Interviewer: The target is the alkyl hydroperoxide reductase subunit C/thiol specific antioxidant domain-containing protein from Methylocaldum.

Target sequence: MCIDMKKIFAPLCLLLTLCSAPLYAENQTQPFKAGTLNEILKARQGKPFMLMFWSLDCTSCMKDLDALSASMKKHPKLDLVMVSTDEAEFSGEVAEVLEKHKLGQVESWIFDESNAQRLRYEVDPSWYGELPRSYFYDAGHNRLPVSGAITTEHIDAWVAAVKP

Starting minibinder sequence: MSVERKRKIIKKLRKFMPKHVKDPEARKKLRKLMRKYKKYIDSPDKEFFIKFQEVVDELRKYIDDPEELEKFLEKLEKE

Computed backbone of the complex, before any changes:
Amino acid sequence: MCIDMKKIFAPLCLLLTLCSAPLYAENQTQPFKAGTLNEILKARQGKPFMLMFWSLDCTSCMKDLDALSASMKKHPKLDLVMVSTDEAEFSGEVAEVLEKHKLGQVESWIFDESNAQRLRYEVDPSWYGELPRSYFYDAGHNRLPVSGAITTEHIDAWVAAVKP
Amino acid sequence: MSVERKRKIIKKLRKFMPKHVKDPEARKKLRKLMRKYKKYIDSPDKEFFIKFQEVVDELRKYIDDPEELEKFLEKLEKE
Repeated sequence: MCIDMKKIFAPLCLLLTLCSAPLYAENQTQPFKAGTLNEILKARQGKPFMLMFWSLDCTSCMKDLDALSASMKKHPKLDLVMVSTDEAEFSGEVAEVLEKHKLGQVESWIFDESNAQRLRYEVDPSWYGELPRSYFYDAGHNRLPVSGAITTEHIDAWVAAVKP
Repeated sequence: MSVERKRKIIKKLRKFMPKHVKDPEARKKLRKLMRKYKKYIDSPDKEFFIKFQEVVDELRKYIDDPEELEKFLEKLEKE
């Protein structure tokens, strides 16, 4: 006569209280210094990309952000780099504004040199500091400078031109 | 007060403002005011302090939580 002994050890259900509430007020915007443009170019050797200079106080730059976001969505392989000319202490606001406009994934830089005019000259001696200022780089890194508002039509035309 | 200390105060104020003022138009107004204020780094301390107080007074109008401004000012004075 076998007596069935029911051993029910419920294994301790480890309730992993996933209190991973990552408090991300972290700033993704990187310091743009002397030599940084060369780093950006080296990282993109043989690849076309768009470089845009902007600021928080540039009204037409702010109006362009939604068009940029729409173009990134339309062209998932579009490589956009944004460089703010604001003082470096505003890097948190720069990142916040980009996030609000669905550009949080975009490579973002902010001027971080005492001599902003020297940075602009290193980028382009022909640039007088007007914003928005964009550079469309082809695969050989020949660049087309464009000052003023950027439309989805501008981006579409450039993507068509460099996308083999 | 040294020029280096004045620069540090300006930098801390620029970091503080966007965390505690969320209205975009208020932020734009305050950034313009702070840009004018930094021209006083090399001025006598009295002129620098007057301009600092102008920025603080404008912050009070737009800040989401006035207690955060008081905490900031107290921390700044301890340094």

Designer: Every effect described here is judged from a predicted structure of the complex, so structures and outcomes alike are computed rather than measured.

Interviewer: What happens with R27Y in the binder?

Designer: It is predicted to destabilize the complex greatly. In the starting design, our incumbent, R27 on helix 2 forms salt bridges with the target's helical residues E93 and E96. Tyrosine has no positive charge to offer them, which probably explains why the mutant cannot be placed reliably on the target.

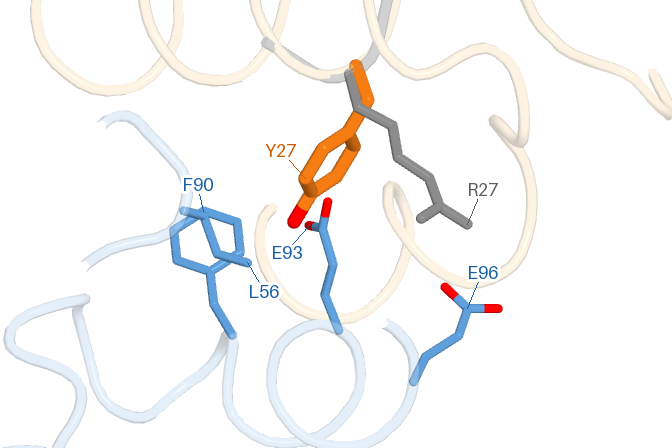
R27Y overlaid on the incumbent's pose near target L56, F90, E93 and E96, with the old side chain gray, the new one orange and target residues blue. In every panel, a dashed line is a polar contact in that particular model; only those that persist from model to model count as bonds in the text.

Interviewer: And R14W with R27N?

Designer: That pair is computed to be highly unfavorable. R14, on binder helix 1, lies against the target's loop residue F90 and pairs with nearby E87 and E89. Both replacements remove a charge facing acidic residues, and the binding arrangement becomes uncertain. Their effects cannot be separated.

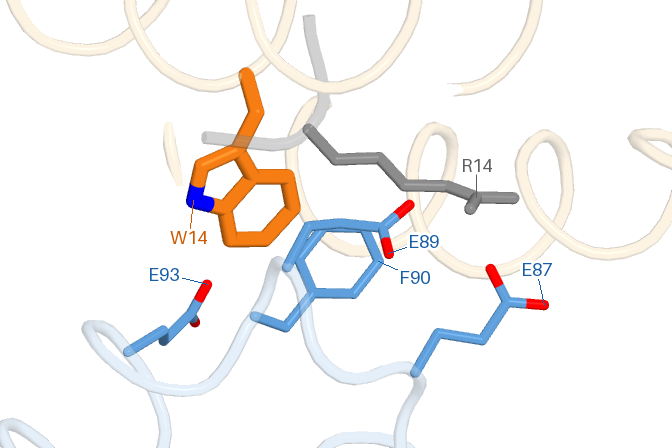
R14W beside target E87, E89, F90 and E93.

Interviewer: How does R27H fare?

Designer: Strong destabilization is predicted, with no dependable pose. Histidine is shorter than arginine and mostly uncharged at neutral pH, so it likely cannot sustain the bridges to the target's E93 and E96.

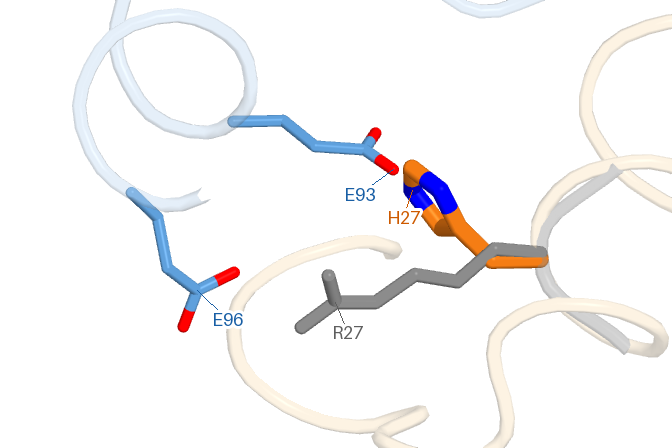
R27H overlaid on the incumbent's pose, with target E93 and E96.

Interviewer: What about K11E plus R31K?

Designer: The mutant is computed to be very unfavorable, and its placement is unresolved. K11 on helix 1 touches the target's E89, which glutamate could repel. R31 on helix 2 rests against target L56, D57 and F90 while bridging D57 and E93. Lysine keeps the charge but lacks arginine's broad, flat tip. Either change could be responsible.

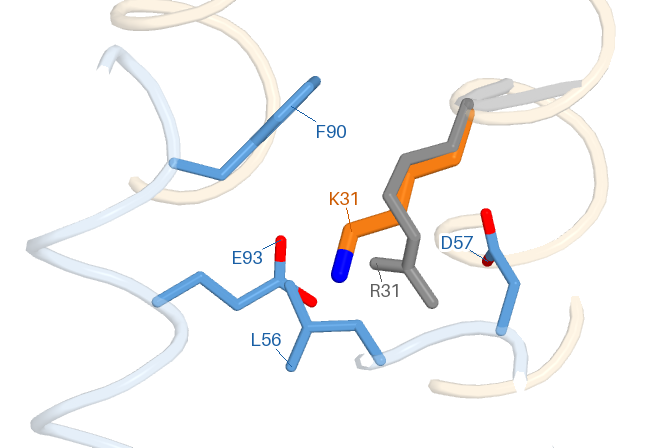
R31K overlaid on the incumbent's pose among target L56, D57, F90 and E93.

Interviewer: Suppose K15N accompanies R27S.

Designer: Together they are predicted to destabilize the complex severely, leaving no trustworthy pose. K15 on helix 1 contacts the target's E89, and asparagine removes its charge. Serine at 27 is short and neutral, so losing the bridges to E93 and E96 might be explanation enough.

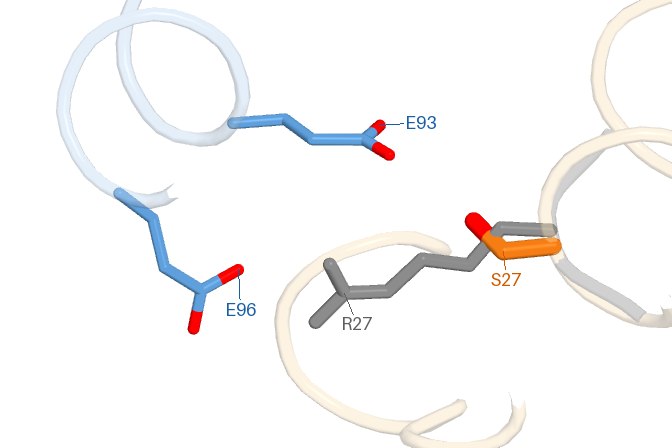
R27S overlaid on the incumbent's pose, facing target E93 and E96.

Interviewer: And R14M with R27N?

Designer: This too is computed to be highly unfavorable, with uncertain docking. Methionine keeps a long, flexible chain at 14 but cannot pair with the target's E87 or E89. Since R27 is lost as well, we learn little about position 14 itself.

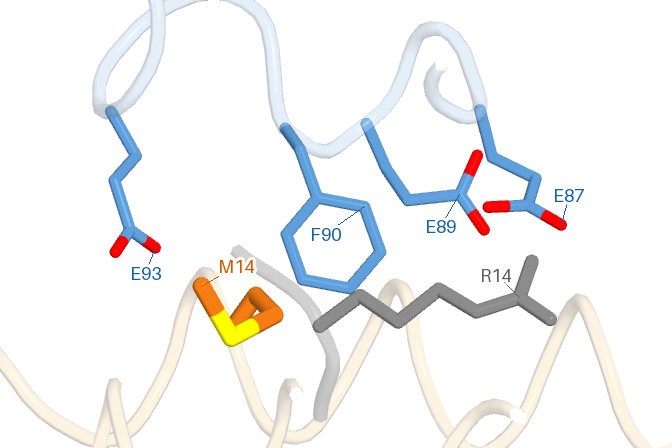
R14M near target E87, E89, F90 and E93.

Interviewer: What does K22E do?

Designer: Its computed effect is about neutral, so the incumbent stays. Position 22 lies in a binder loop, and neither lysine nor glutamate holds a lasting target contact there, which may be why the charge reversal is tolerated.

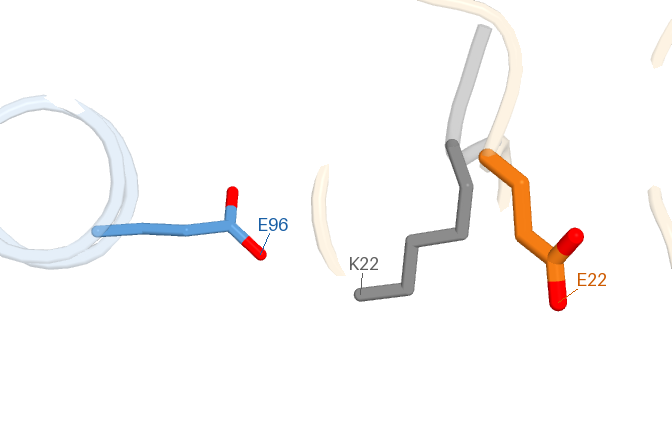
K22E with target E96.

Interviewer: How about P18E and R31Y?

Designer: The combination is computed to be unfavorable. P18 on helix 1 touches the target's E93, so glutamate could bring like charges together. Tyrosine at 31 cannot form arginine's salt bridges to D57 and E93. Both are plausible causes, and there is no reliable pose to inspect.

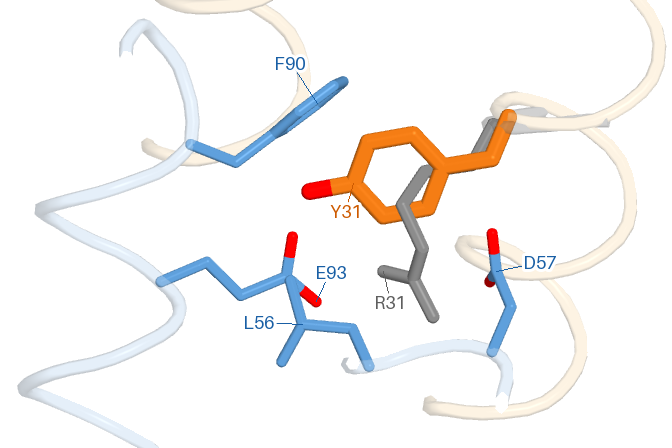
R31Y overlaid on the incumbent's pose, with target L56, D57, F90 and E93.

Interviewer: And P18V?

Designer: It is predicted to stabilize the complex substantially, and becomes the incumbent. Where proline touched the target's E93, valine rests against F90. The binder's M17 also reaches F90 and K11 gains a bridge to E89, although R27 loses its bridge to E96 and R31 packs less against D57. I infer that a small hydrophobic side chain suits the aromatic ring. Removing proline may also regularize the helix.

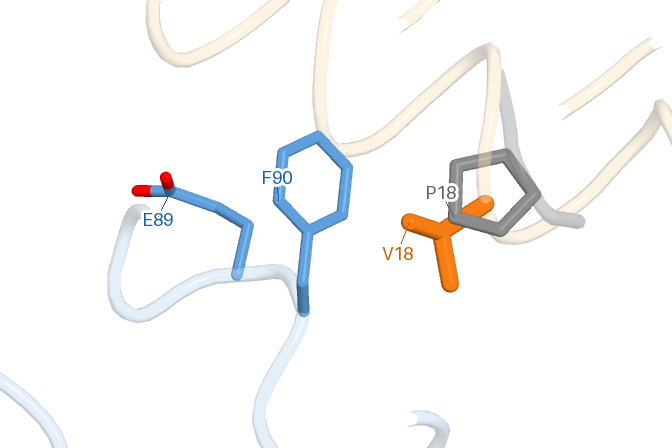
P18V near target E89 and F90, with the earlier binder laid onto the new pose.

Interviewer: What follows from R14A with H20L?

Designer: A large destabilization is predicted, and the pose becomes doubtful. Alanine cannot make R14's bridges to the target's E87 and E89, while H20 on helix 1 has no persistent target contact to lose. The bridges are the visible loss, but H20L could affect the binder's own structure, so neither can be singled out.

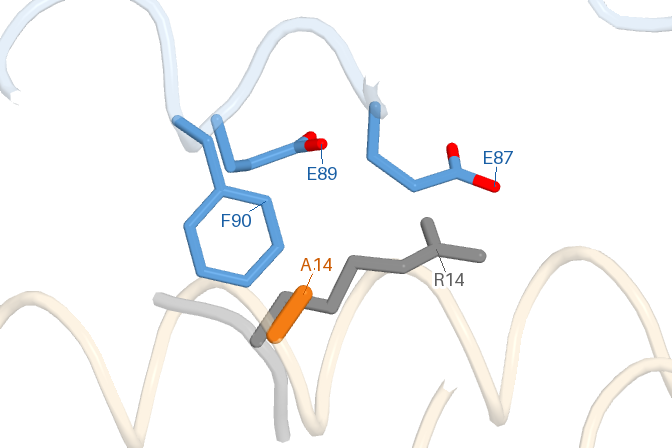
R14A beside target E87, E89 and F90.

Interviewer: What about M34I with K75R?

Designer: That mutant is computed to be unfavorable. Neither position 34 on helix 2 nor 75 on helix 4 engages the target consistently, before or after, so the contacts don't explain it.

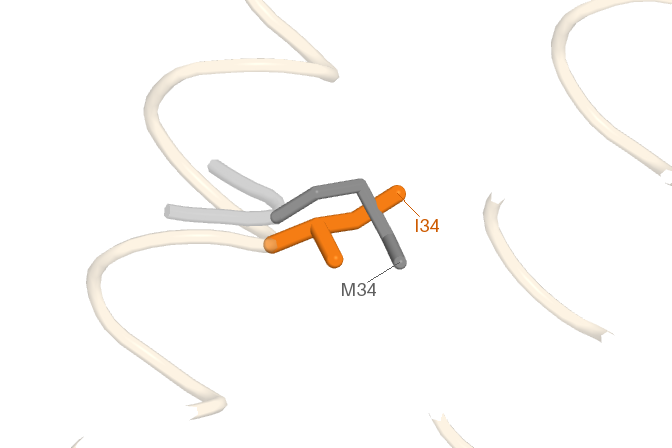
M34I, with no target residue close enough to draw.

Interviewer: And R27G?

Designer: Glycine is predicted to destabilize the complex greatly. The bridge to the target's E93 disappears, and new packing between the binder's R35 and target D57 does not compensate. Glycine also tends to loosen helices, but the simplest inference across the replacements at 27 is that a long, positive side chain matters.

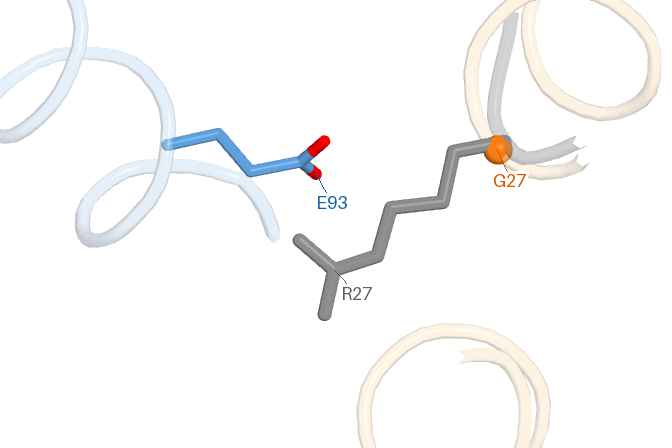
R27G with target E93.

Interviewer: How do M17I and K28E fare together?

Designer: They are computed to be very unfavorable. Isoleucine at 17, on helix 1, loses methionine's contact with the target's F90. K28 on helix 2 only grazes target D57, but glutamate puts a negative charge beside that aspartate. Lost packing and repulsion may both contribute, despite R35 settling against D57.

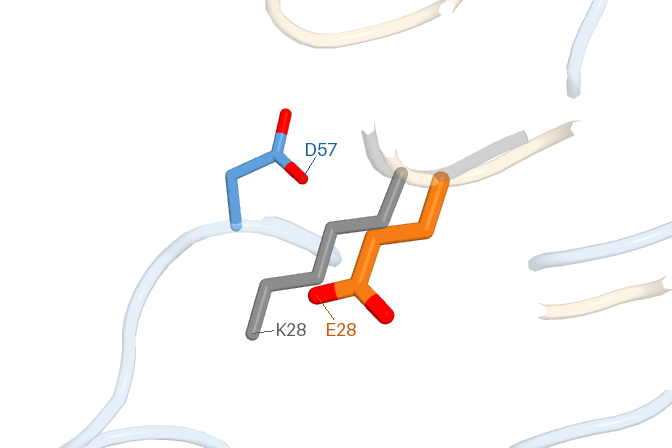
K28E next to target D57.

Interviewer: Suppose we take R7M and R31L.

Designer: The prediction is severe destabilization, without a credible pose. R7 on helix 1 touches the target's S114. Leucine at 31 might suit hydrophobic L56 and F90, but cannot bridge D57 and E93. Arginine seems able to serve both needs, though each replacement at 31 has come with another change.

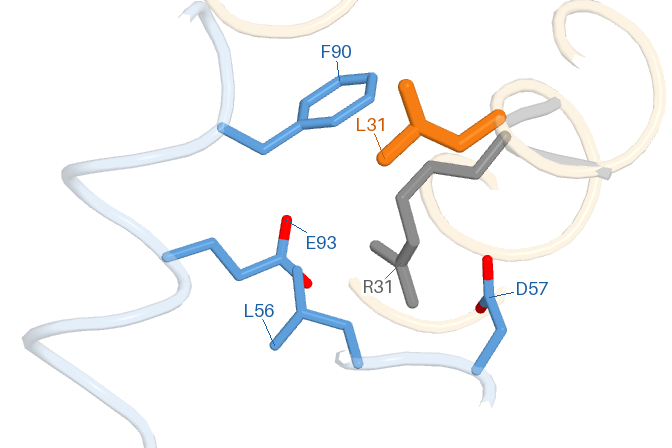
R31L overlaid on the incumbent's pose among target L56, D57, F90 and E93.

Interviewer: What of M17F with K38E?

Designer: This pair is computed to be strongly unfavorable. Phenylalanine at 17 keeps the contact with the target's F90. On helix 2, however, K38's bridge to target E87 gives way to neighboring negative charges. That repulsion is the likelier cause, though it isn't isolated, and new bridges from the binder's R35 to D86 and E87 don't make up for the loss.

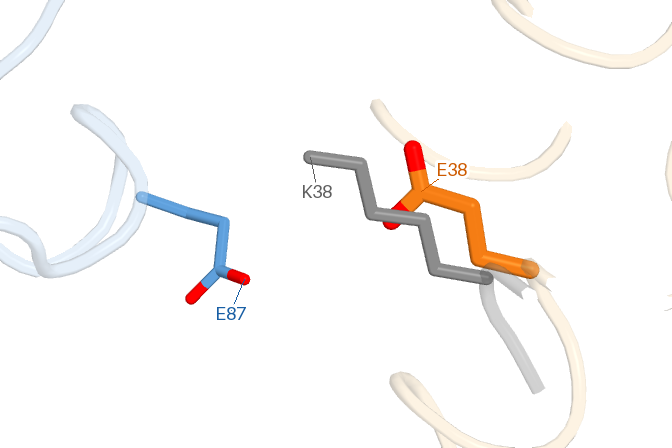
K38E beside target E87.

Interviewer: And R14A with Y37L?

Designer: The mutant is predicted to stabilize the complex, and takes over as the incumbent, keeping V18. Alanine gives up the bridges to the target's E87 and E89 but still touches F90. Position 37 on helix 2 has no stable target contact in either form.

The binder shifts: I10 meets E89, V18 meets E93, and K22 bridges E96. Meanwhile K11 and K15 leave E89, and M17 leaves F90. A smaller residue at 14 may permit this new seating, but R14A fared poorly alongside H20L, so the gain belongs to the pair.

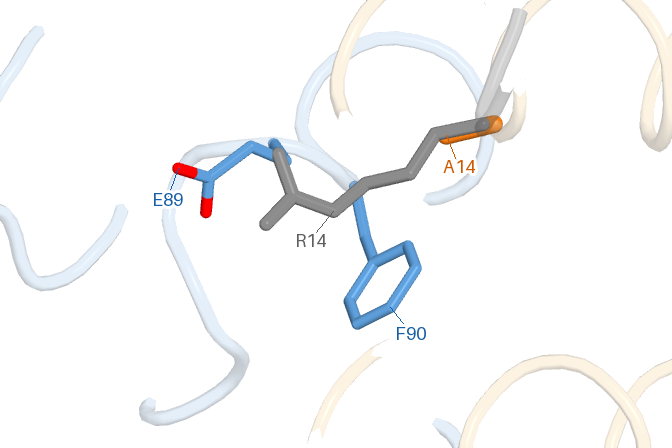
R14A near target E89 and F90, with the earlier binder laid onto the new pose.

Interviewer: What happens with I63T and K78S?

Designer: Essentially no change is predicted, and the incumbent stands. Both make no sustained target contact before or after, 63 in a binder loop and 78 on helix 4, which fits the indifference.

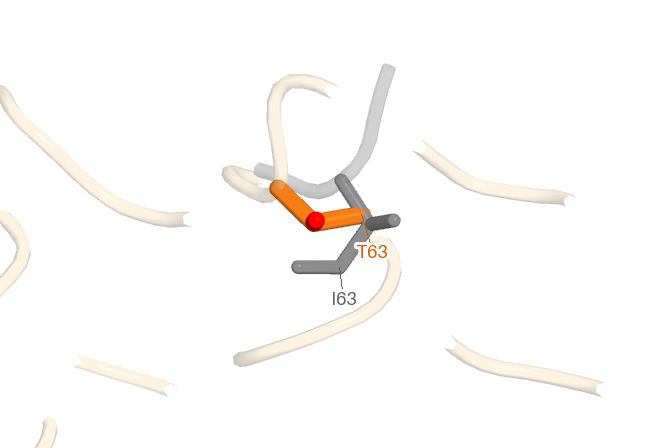
I63T, with no target residue near enough to show.

Interviewer: And K12E with M34I?

Designer: They are computed to be roughly neutral and are not kept. Position 12 on helix 1 stays clear of the interface. In the shifted pose M34 touches the target's F90, and isoleucine preserves that hydrophobic contact. The binder's M17 regains F90 and R35 bridges E87, without a net gain. M34I's different outcome with K75R may reflect its partner or the pose.

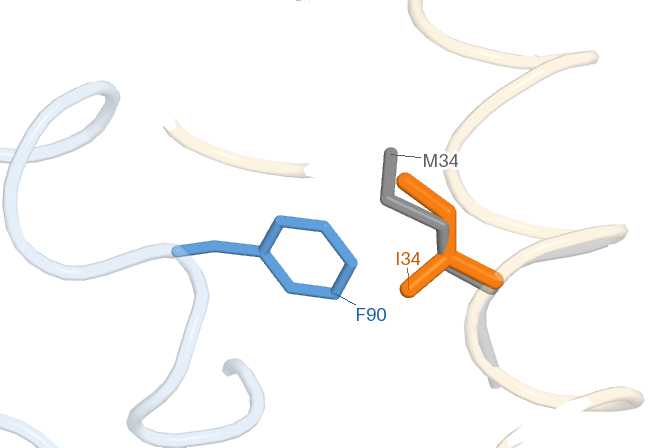
M34I against target F90.

Interviewer: Which design is best overall?

Designer: The incumbent carrying R14A, P18V and Y37L. It has a confidently modelled interface and is computed to be far more favorable than the start.

Its sequence is: MSVERKRKIIKKLAKFMVKHVKDPEARKKLRKLMRKLKKYIDSPDKEFFIKFQEVVDELRKYIDDPEELEKFLEKLEKE

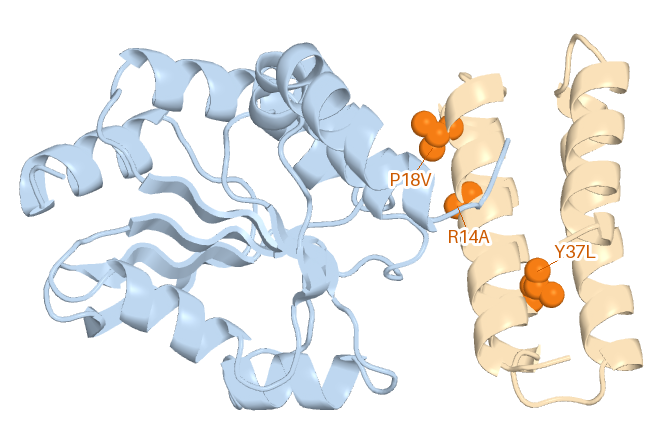
The whole final complex, with the target pale blue, the binder pale orange and side chains that differ from the start as orange spheres.

Interviewer: What does this target want from a binder?

Designer: The predictions favor positive side chains around a modest hydrophobic patch. Binder R27 pairs with the target's E93 and E96, and has the firmest support, since even single replacements there are very unfavorable. R31 bridges D57 and E93 while lying against L56 and F90. R35 pairs with D57, K38 with E87 and E89, R7 with E89, and K22 with E96, although 22 tolerated glutamate in the starting design.

For packing, the predictions favor valine over proline at 18, the only isolated gain. In the final pose, binder A14 and M34 cover the target's F90, while V18 rests on E93 and I10 on E89. Alanine at 14 is favored only in the company of L37.

They argue against removing R27 and, less conclusively, against replacing R31 or putting acidic residues at 28 and 38, beside the target's D57 and E87.